The binder covers a largely hydrophobic face of its target, a GmrSD restriction endonuclease domain-containing protein from Lactobacillaceae. This face includes the target's C-terminal helix and a neighbouring stretch of short helix and strand. All structures and effects described here come from computation, and none has been measured in the laboratory.

Target sequence: MDIEHIMPQSGINRENIIKDAGLSGKEEFYKYREKLGNKIPLESEINRGIGDAWFRTKKENSITSHHGYRESKYQIASSLVNYPKDTWAKEDIDMATEKAAERIIKFIFE

The starting design is a 66-residue minibinder with four helices: SLKEKIIAFIIAEGGDPKFEKKFEKKIKKSGKDKKEYAEIVLKHLLDKNIINPDDYKILKKMVEKQ

Folding the sequences together gives this model.
């Protein structure tokens, strides 16, 4: 099991990733990449197979021989297949961060 | 490490009754109250860069309100 960055951690497409996510530049990119809402558990073999693919591509079940999020046993990853957008931008990361924080607190105390 | 992966799993599986049961067993075994254990977990997540400092501040405030 590895930590998957939904908005990819690296790659030669960084400038395009920044533009697609609605981020202002390199500094904001690194900040948002590491936010709680941009990180999920994923099987190591699936994570290696999807690499730095775009969010839309990772949602589909035919990216590689290891498939994408659809084939994950972690519900938080597989549920992204049904996400109503094919883009994963700044506002999606902020919303997911808030929801993940609430989920952690509920898990610990309730 | 395996411990780090378990903590990331806890974060990702929040709201799962089966996973919550596993977490409750660990709290009972440790003998610590929930707030004290939560601070240890949050510090560990921060030290391992699973959460960033801004996330840590938010979570710490939420723990204190419990």
């Amino acid at each position: 099991m590895d930590i998957e960055h939904i908005m990819p951690q690296s790659g030669i497409n960084r400038e395009n990733i920044i533009k697609d996510a609605g981020l202002s530049g390199k500094e904001e990119f690194y900040k948002y990449r590491e936010k709680l809402g941009n990180k999920i558990p994923l099987e190591s073999e699936i994570n290696r197979g999807i690499g730095d693919a775009w969010f839309r591509t990772k949602k589909e079940n035919s990216i590689t021989s290891h498939h994408g999020y659809r084939e994950s046993k972690y519900q938080i990853a597989s549920s992204l297949v049904n996400y109503p957008k094919d883009t994963w931008a700044k506002e999606d990361i902020d919303m997911a961060t808030e929801k993940a924080a609430e989920r952690i607190i509920k898990f610990i105390f309730e | 490490s395996l411990k780090e992966k378990i903590i990331a799993f806890i974060i990702a599986e929040g709201g799962d009754p089966k996973f919550e049961k596993k977490f409750e067993k660990k709290i009972k075994k440790s003998g610590k109250d929930k707030k004290e254990y939560a601070e240890i977990v949050l510090k560990h997540l921060l030290d391992k860069n699973i959460i960033n400092p801004d996330d840590y501040k938010i979570l710490k405030k939420m723990v204190e309100k419990q």

At the outset, the binder's fourth helix lies along the target's C-terminal helix, where L59, M62, V63 and Q66 together cover target A101, E102, I104, I105 and F109. The other three helices reach target F107, I108 and F109. Binder D55 hydrogen-bonds to the backbone of target L36, and binder N49 and I50 make backbone hydrogen bonds to target K39. Each variant below substitutes residues in the working design, meaning the best binder so far, and is compared with it.

## Variant 1: positions 19 and 66

Q: Do F19→M and Q66→L compromise binding relative to the starting design?

A: Yes, predicted binding is far worse, so neither is kept. Binder F19 sits in a loop with no steady target contact, while Q66, at the end of the chain, rests against target I105 and F109. Leucine might seem a natural partner for those nonpolar residues, yet the variant cannot be placed on the target reliably. The contacts do not explain the loss, and either substitution could be responsible.

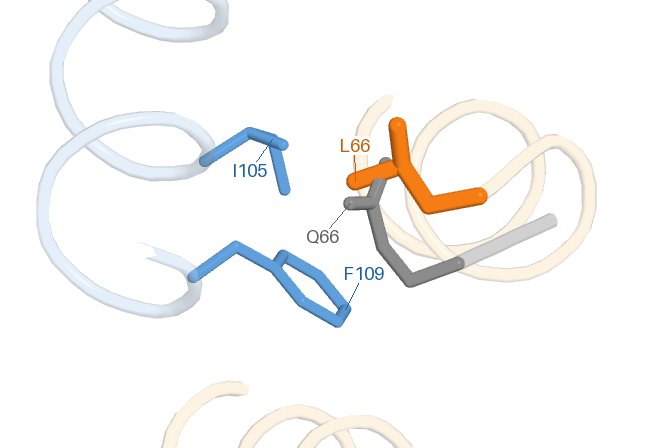
Q66→L is shown near target I105 and F109, with the old side chain in gray, the new one in orange and the target's residues in blue. Dashes in these pictures mark polar contacts in a single prediction; some don't hold up in repeat predictions, and the text doesn't count them.

## Variant 2: positions 34 and 38

Q: What happens to binding when the binder carries K34→M and A38→R?

A: It is predicted to deteriorate sharply, and the starting design stays. Both positions are in helix 3, where K34 lies against target F109 and A38 against I108 and F109. With the substitutions, no convincing bound arrangement emerges. A long, charged arginine plausibly fits badly where alanine meets a hydrophobic surface, although losing the lysine may also matter.

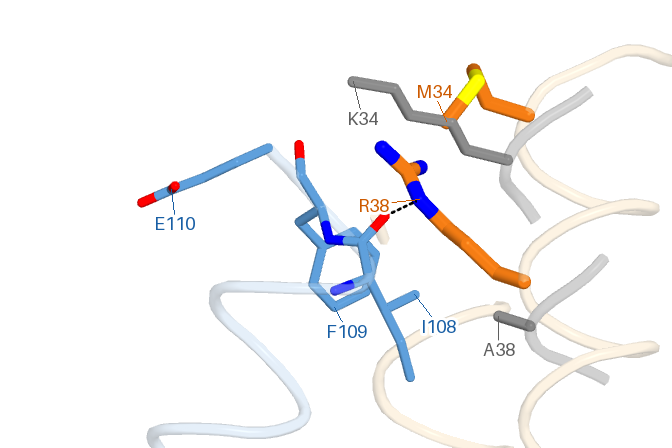
A38→R and K34→M are shown with target I108, F109 and E110.

## Variant 3: positions 12 and 52

Q: Do A12→L and N52→T leave binding better or worse?

A: Better, by prediction, and both enter the working design. In helix 1, A12 touches only target P41, whereas leucine also reaches L36 and I40. In the binder's loop, N52 grazes target K31, E34 and K35, whereas threonine settles against E34. The binder also shifts on the target. The larger leucine probably buries more nonpolar surface, but its share of the gain cannot be separated from the threonine's.

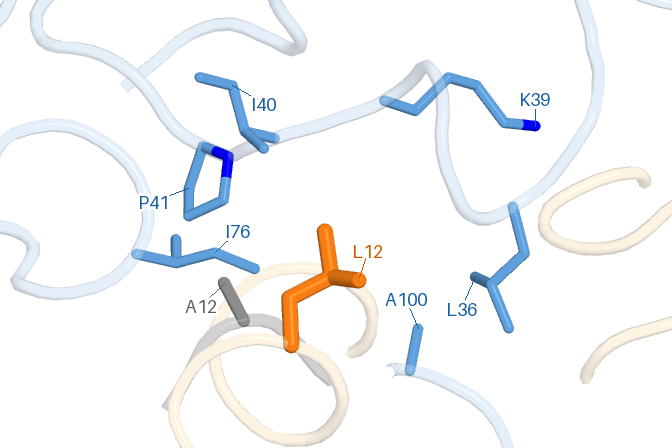
A12→L is shown among target residues including L36, I40 and P41.

## Variant 4: position 8

Q: Is A8→I likely to hurt the interaction with the target?

A: No, the modelled interaction stays about the same, and the substitution is not adopted. Neither alanine nor isoleucine makes a lasting target contact from this helix 1 position, so the extra hydrophobic bulk appears to go unused in this design.

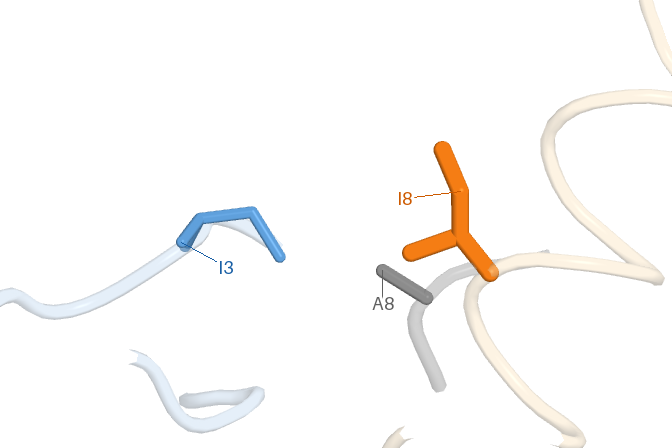
A8→I is shown with target I3.

## Variant 5: position 13

Q: Does E13→N impair binding to the target?

A: No, predicted binding is left intact, and with no gain the working design keeps E13. This helix 1 glutamate has no consistent partner on the target, and asparagine only brushes target I104. Removing the charge seems to matter little at this stage.

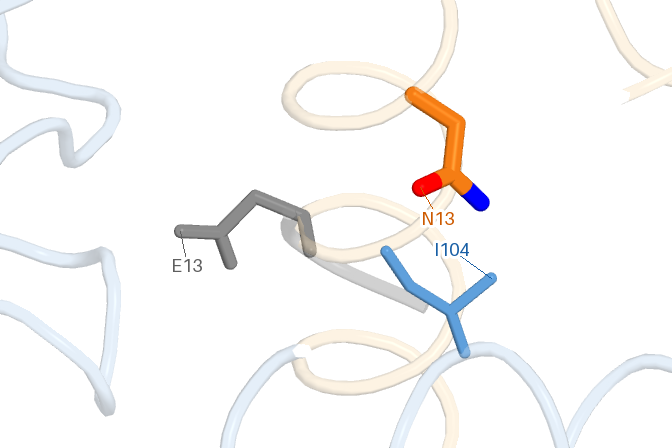
E13→N is shown near target I104, with the old binder laid onto the new pose.

## Variant 6: position 55

Q: What does D55→E do to the interaction?

A: It is predicted to tighten it, and E55 is carried forward. Aspartate in helix 4 lies against target L36 and hydrogen-bonds to its backbone. Glutamate keeps both contacts and also meets target K35 and T97.

The binder shifts as well. Its V41 now meets target I108, its I51 meets target L36, and its N49 recovers the backbone hydrogen bond to target K39. In exchange, binder D54 loses a salt bridge to target K31, and binder L59 leaves target I104. One extra methylene probably lets the acid keep its hydrogen bond while the surrounding residues settle more favorably.

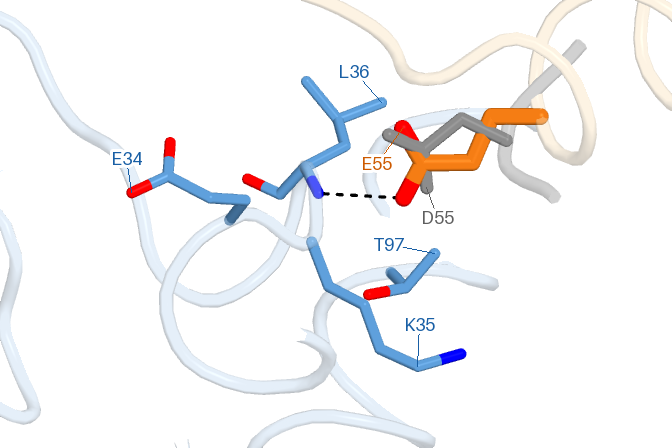
D55→E is shown with target E34, K35, L36 and T97.

## Variant 7: positions 34 and 37

Q: Do K34→W and Y37→F compromise binding relative to the working design?

A: Yes, the computed loss is large, and both are dropped. In helix 3, K34 lies against target F109 and hydrogen-bonds to its backbone, while Y37 skims target I108. The variant has no dependable bound position. Lysine offers a flexible nonpolar stem with a charged tip, which a bulky tryptophan may be unable to mimic. Suspicion falls on position 34 because variant 2 also changes it, but neither variant isolates it.

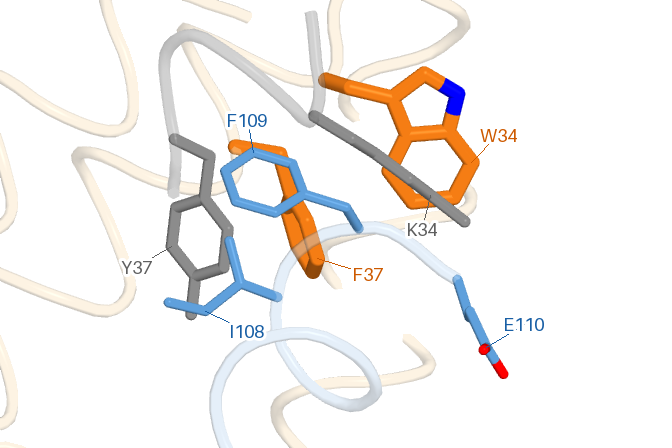
K34→W and Y37→F are shown beside target I108, F109 and E110.

## Variant 8: positions 5 and 10

Q: What happens to binding with K5→P and I10→G?

A: It is expected to stay level, so the working design is unchanged. Neither helix 1 position holds a steady target contact in the working design or the variant. The binder shifts, and its L59 returns to target I104. Proline and glycine both tend to destabilize helices, so a level binding prediction need not mean that they are harmless to the fold.

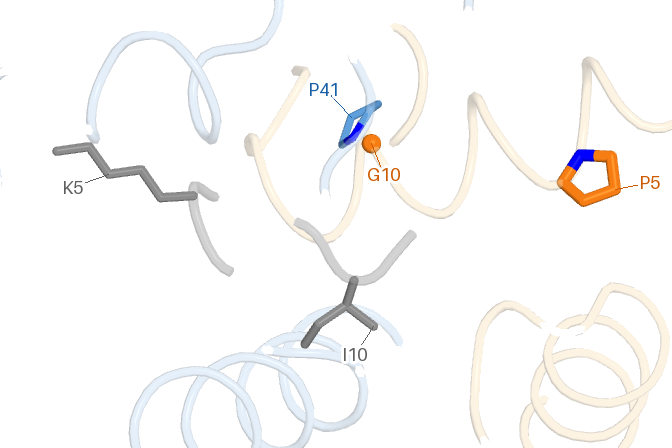
K5→P and I10→G are shown with target P41, with the old binder superimposed on the new pose.

## Variant 9: positions 2 and 8

Q: Is binding better or worse with L2→Y and A8→I?

A: Neither; predicted binding looks about equal, and the pair is set aside. In helix 1, tyrosine gives up the contact that L2 makes with target Q75, while I8 gains one with target M1. Binder L59 also regains target I104. These changes may offset each other, or each may simply be minor.

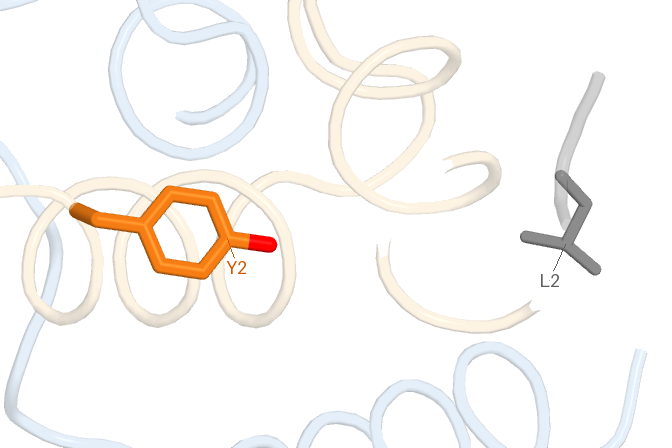
L2→Y is shown with the old binder laid onto the new pose and no target residue close enough to draw.

## Variant 10: position 3

Q: Would K3→L be likely to hurt the interaction?

A: No, the modelled interaction is much the same, and K3 stays. Neither side chain engages the target from this spot early in helix 1. A hydrophobic residue presumably has little to offer without a surface to bury itself against.

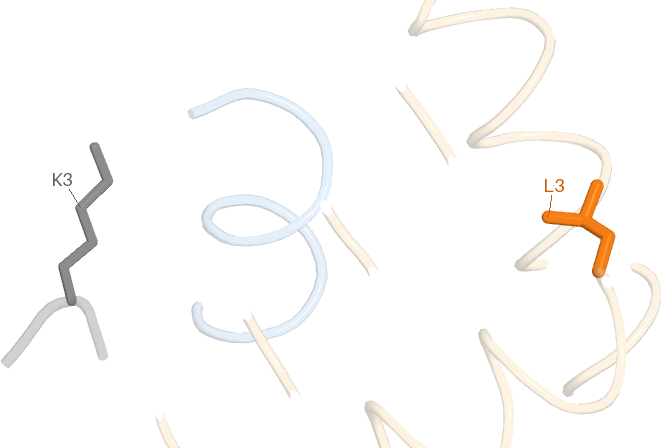
K3→L is shown with the old binder overlaid on the new pose and no target residue within drawing range.

## Variant 11: positions 6, 9, 19 and 37

Q: Do I6→S, F9→A, F19→A and Y37→F together impair binding?

A: No, they improve predicted binding, and all four join the working design. Positions 6 in helix 1 and 19 in the following loop have no regular target contact before or after. Trimming F9 removes its contact with target P41, while F37 packs against target I108, which the tyrosine only grazes. The binder shifts, bringing its L45 and L59 onto target I104.

Losing the hydroxyl may suit ring 37 to this nonpolar patch, and losing ring 9 may let helix 1 resettle, but no single substitution can claim the gain. The presence of Y37→F here does strengthen the case against K34→W in variant 7.

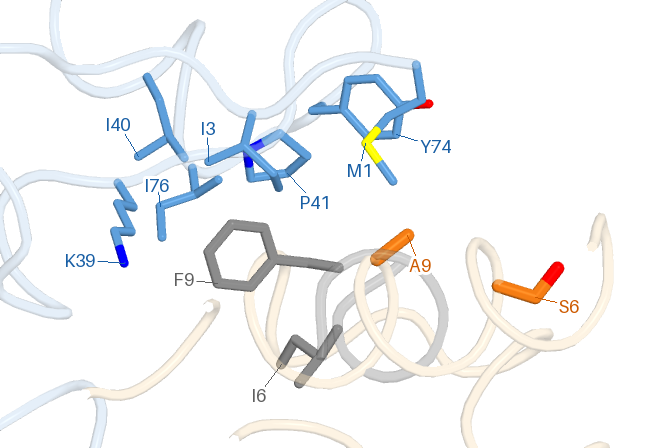
F9→A and I6→S are shown with target residues including M1, I3, P41 and Y74.

## Variant 12: position 23

Q: What does F23→K do to the interaction with the target?

A: Nothing notable; the interaction is predicted to hold, and the working design stays as it is. F23 in helix 2 leans on target F107, and lysine does not keep that contact. This pairing of aromatic rings therefore seems dispensable.

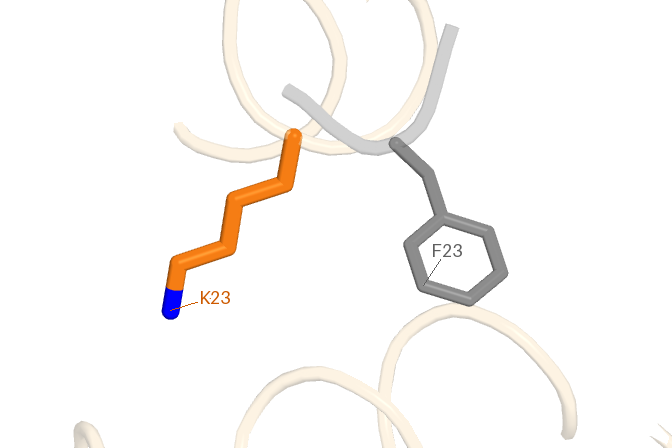
F23→K is shown with the old binder laid onto the new pose and no target residue near enough to appear.

## Variant 13: positions 11 and 62

Q: Do I11→F and M62→V compromise binding?

A: No, the variant roughly matches the working design in predicted binding and is not adopted. In helix 1, F11 reaches target I104, where I11 currently has no steady contact. In helix 4, M62 spans target A101, E102 and I105, but the shorter valine keeps only I105. Binder L59 also loses target I104, and binder Q66 loses target I105. The gain on one helix may balance the losses on the other.

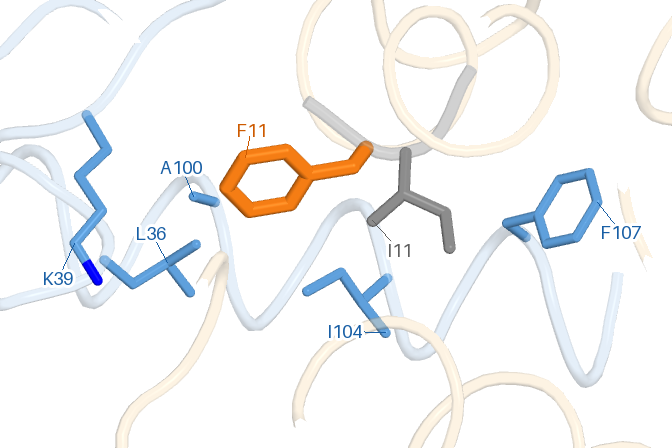
I11→F is shown with target L36, K39, A100, I104 and F107.

## Variant 14: position 38

Q: What happens to binding when the binder carries A38→I?

A: It is predicted to deteriorate, so A38 is retained. Alanine in helix 3 touches target I108, and isoleucine adds F109. Elsewhere, binder L12 gains a backbone hydrogen bond to target R103, and binder E13 meets target Q75 and hydrogen-bonds to its backbone. These added contacts do not explain a decline. Together with A38→R in variant 2, the result suggests that this position has room only for a small side chain.

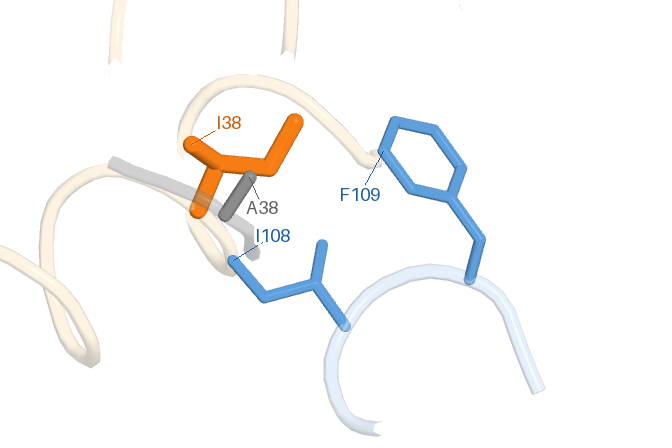
A38→I is shown against target I108 and F109.

## Variant 15: positions 34 and 55

Q: Do K34→F and E55→V leave binding better or worse?

A: Far worse, according to the prediction, and neither is kept. In the working design, K34 rests on target F109, while E55 contacts target K35, L36 and T97 and hydrogen-bonds to the L36 backbone. No trustworthy complex emerges for the variant. Valine's side chain cannot make that hydrogen bond, and replacing K34 again accompanies a large loss, so either substitution or both could be the cause.

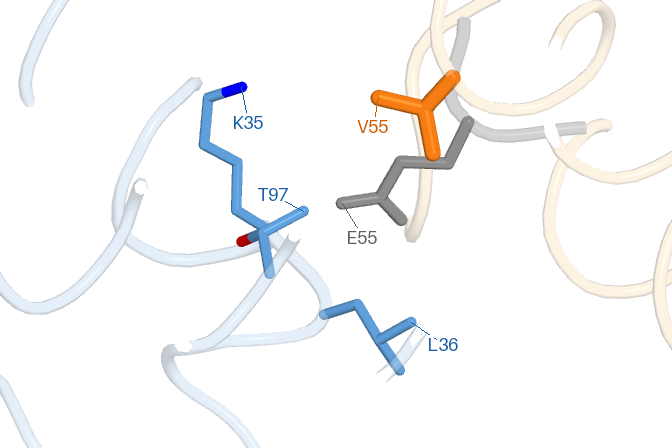
E55→V is shown with target K35, L36 and T97, with the variant laid onto the earlier design's pose.

## Variant 16: positions 8 and 23

Q: Are A8→I and F23→K together likely to hurt the interaction?

A: No, they are predicted to help, and both are adopted. Unlike alanine, I8 rests against target M1, while K23 again gives up the contact with target F107. The binder shifts, and its A9 now nestles against target M1, P41 and Y74.

F23→K alone is neutral on this same design, which points to I8 as the deciding addition, either by itself or with K23. Yet A8→I brings no gain in variants 4 and 9, even though it touches target M1 in the latter. Those designs still carry F9, so one reading is that isoleucine helps only once a small neighbour lets helix 1 lie close to the target.

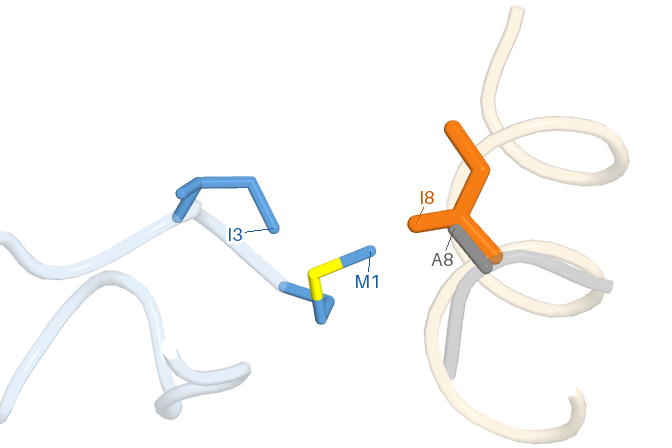
A8→I is shown beside target M1 and I3.

## What this target wants

Variant 16 is the best design overall, with far better predicted binding than the start and a confidently modelled interface. It carries I6→S, A8→I, F9→A, A12→L, F19→A, F23→K, Y37→F, N52→T and D55→E.

Final sequence: SLKEKSIIAIILEGGDPKAEKKKEKKIKKSGKDKKEFAEIVLKHLLDKNIITPDEYKILKKMVEKQ

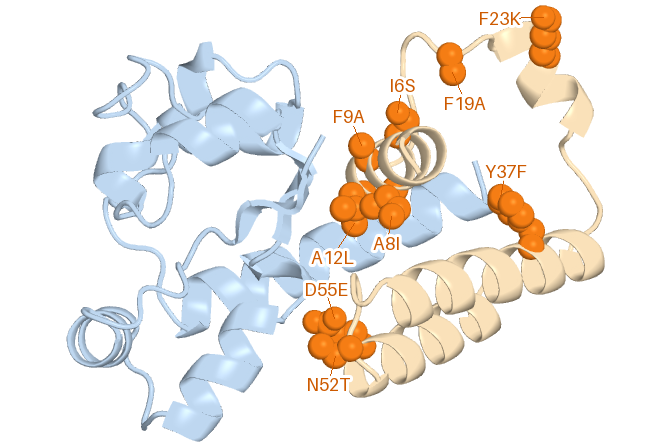
The whole final complex is shown with the target in pale blue, the binder in pale orange and the side chains that differ from the start as orange spheres.

The predictions favor a close hydrophobic fit along the target's C-terminal helix. Binder I10, I11, F37, V41 and L45 cover target I104, F107 and I108, while binder L59, M62, V63 and Q66 extend the cover over target A101, I105 and F109. On the patch around target M1, P41 and Y74, they favor nonpolar residues of mixed size, with isoleucine at binder position 8, alanine at 9 and leucine at 12.

The favored polar contacts mostly involve backbone atoms. Glutamate does better than aspartate at binder position 55, where it bonds to the backbone of target L36. In the final model, binder E13 bonds to the backbone of target Q75 and I76, binder N49 and I50 hold target K39, and binder K5 adds a salt bridge to target D2.

The predictions also favor keeping lysine at binder position 34, a small residue at 38 and glutamate at 55, although the evidence for K34 comes only from paired substitutions. They give no reward for added hydrophobicity that does not reach the target. They argue against bulk at 38 and, less certainly, against hydrophobic replacements for K34, E55 or Q66.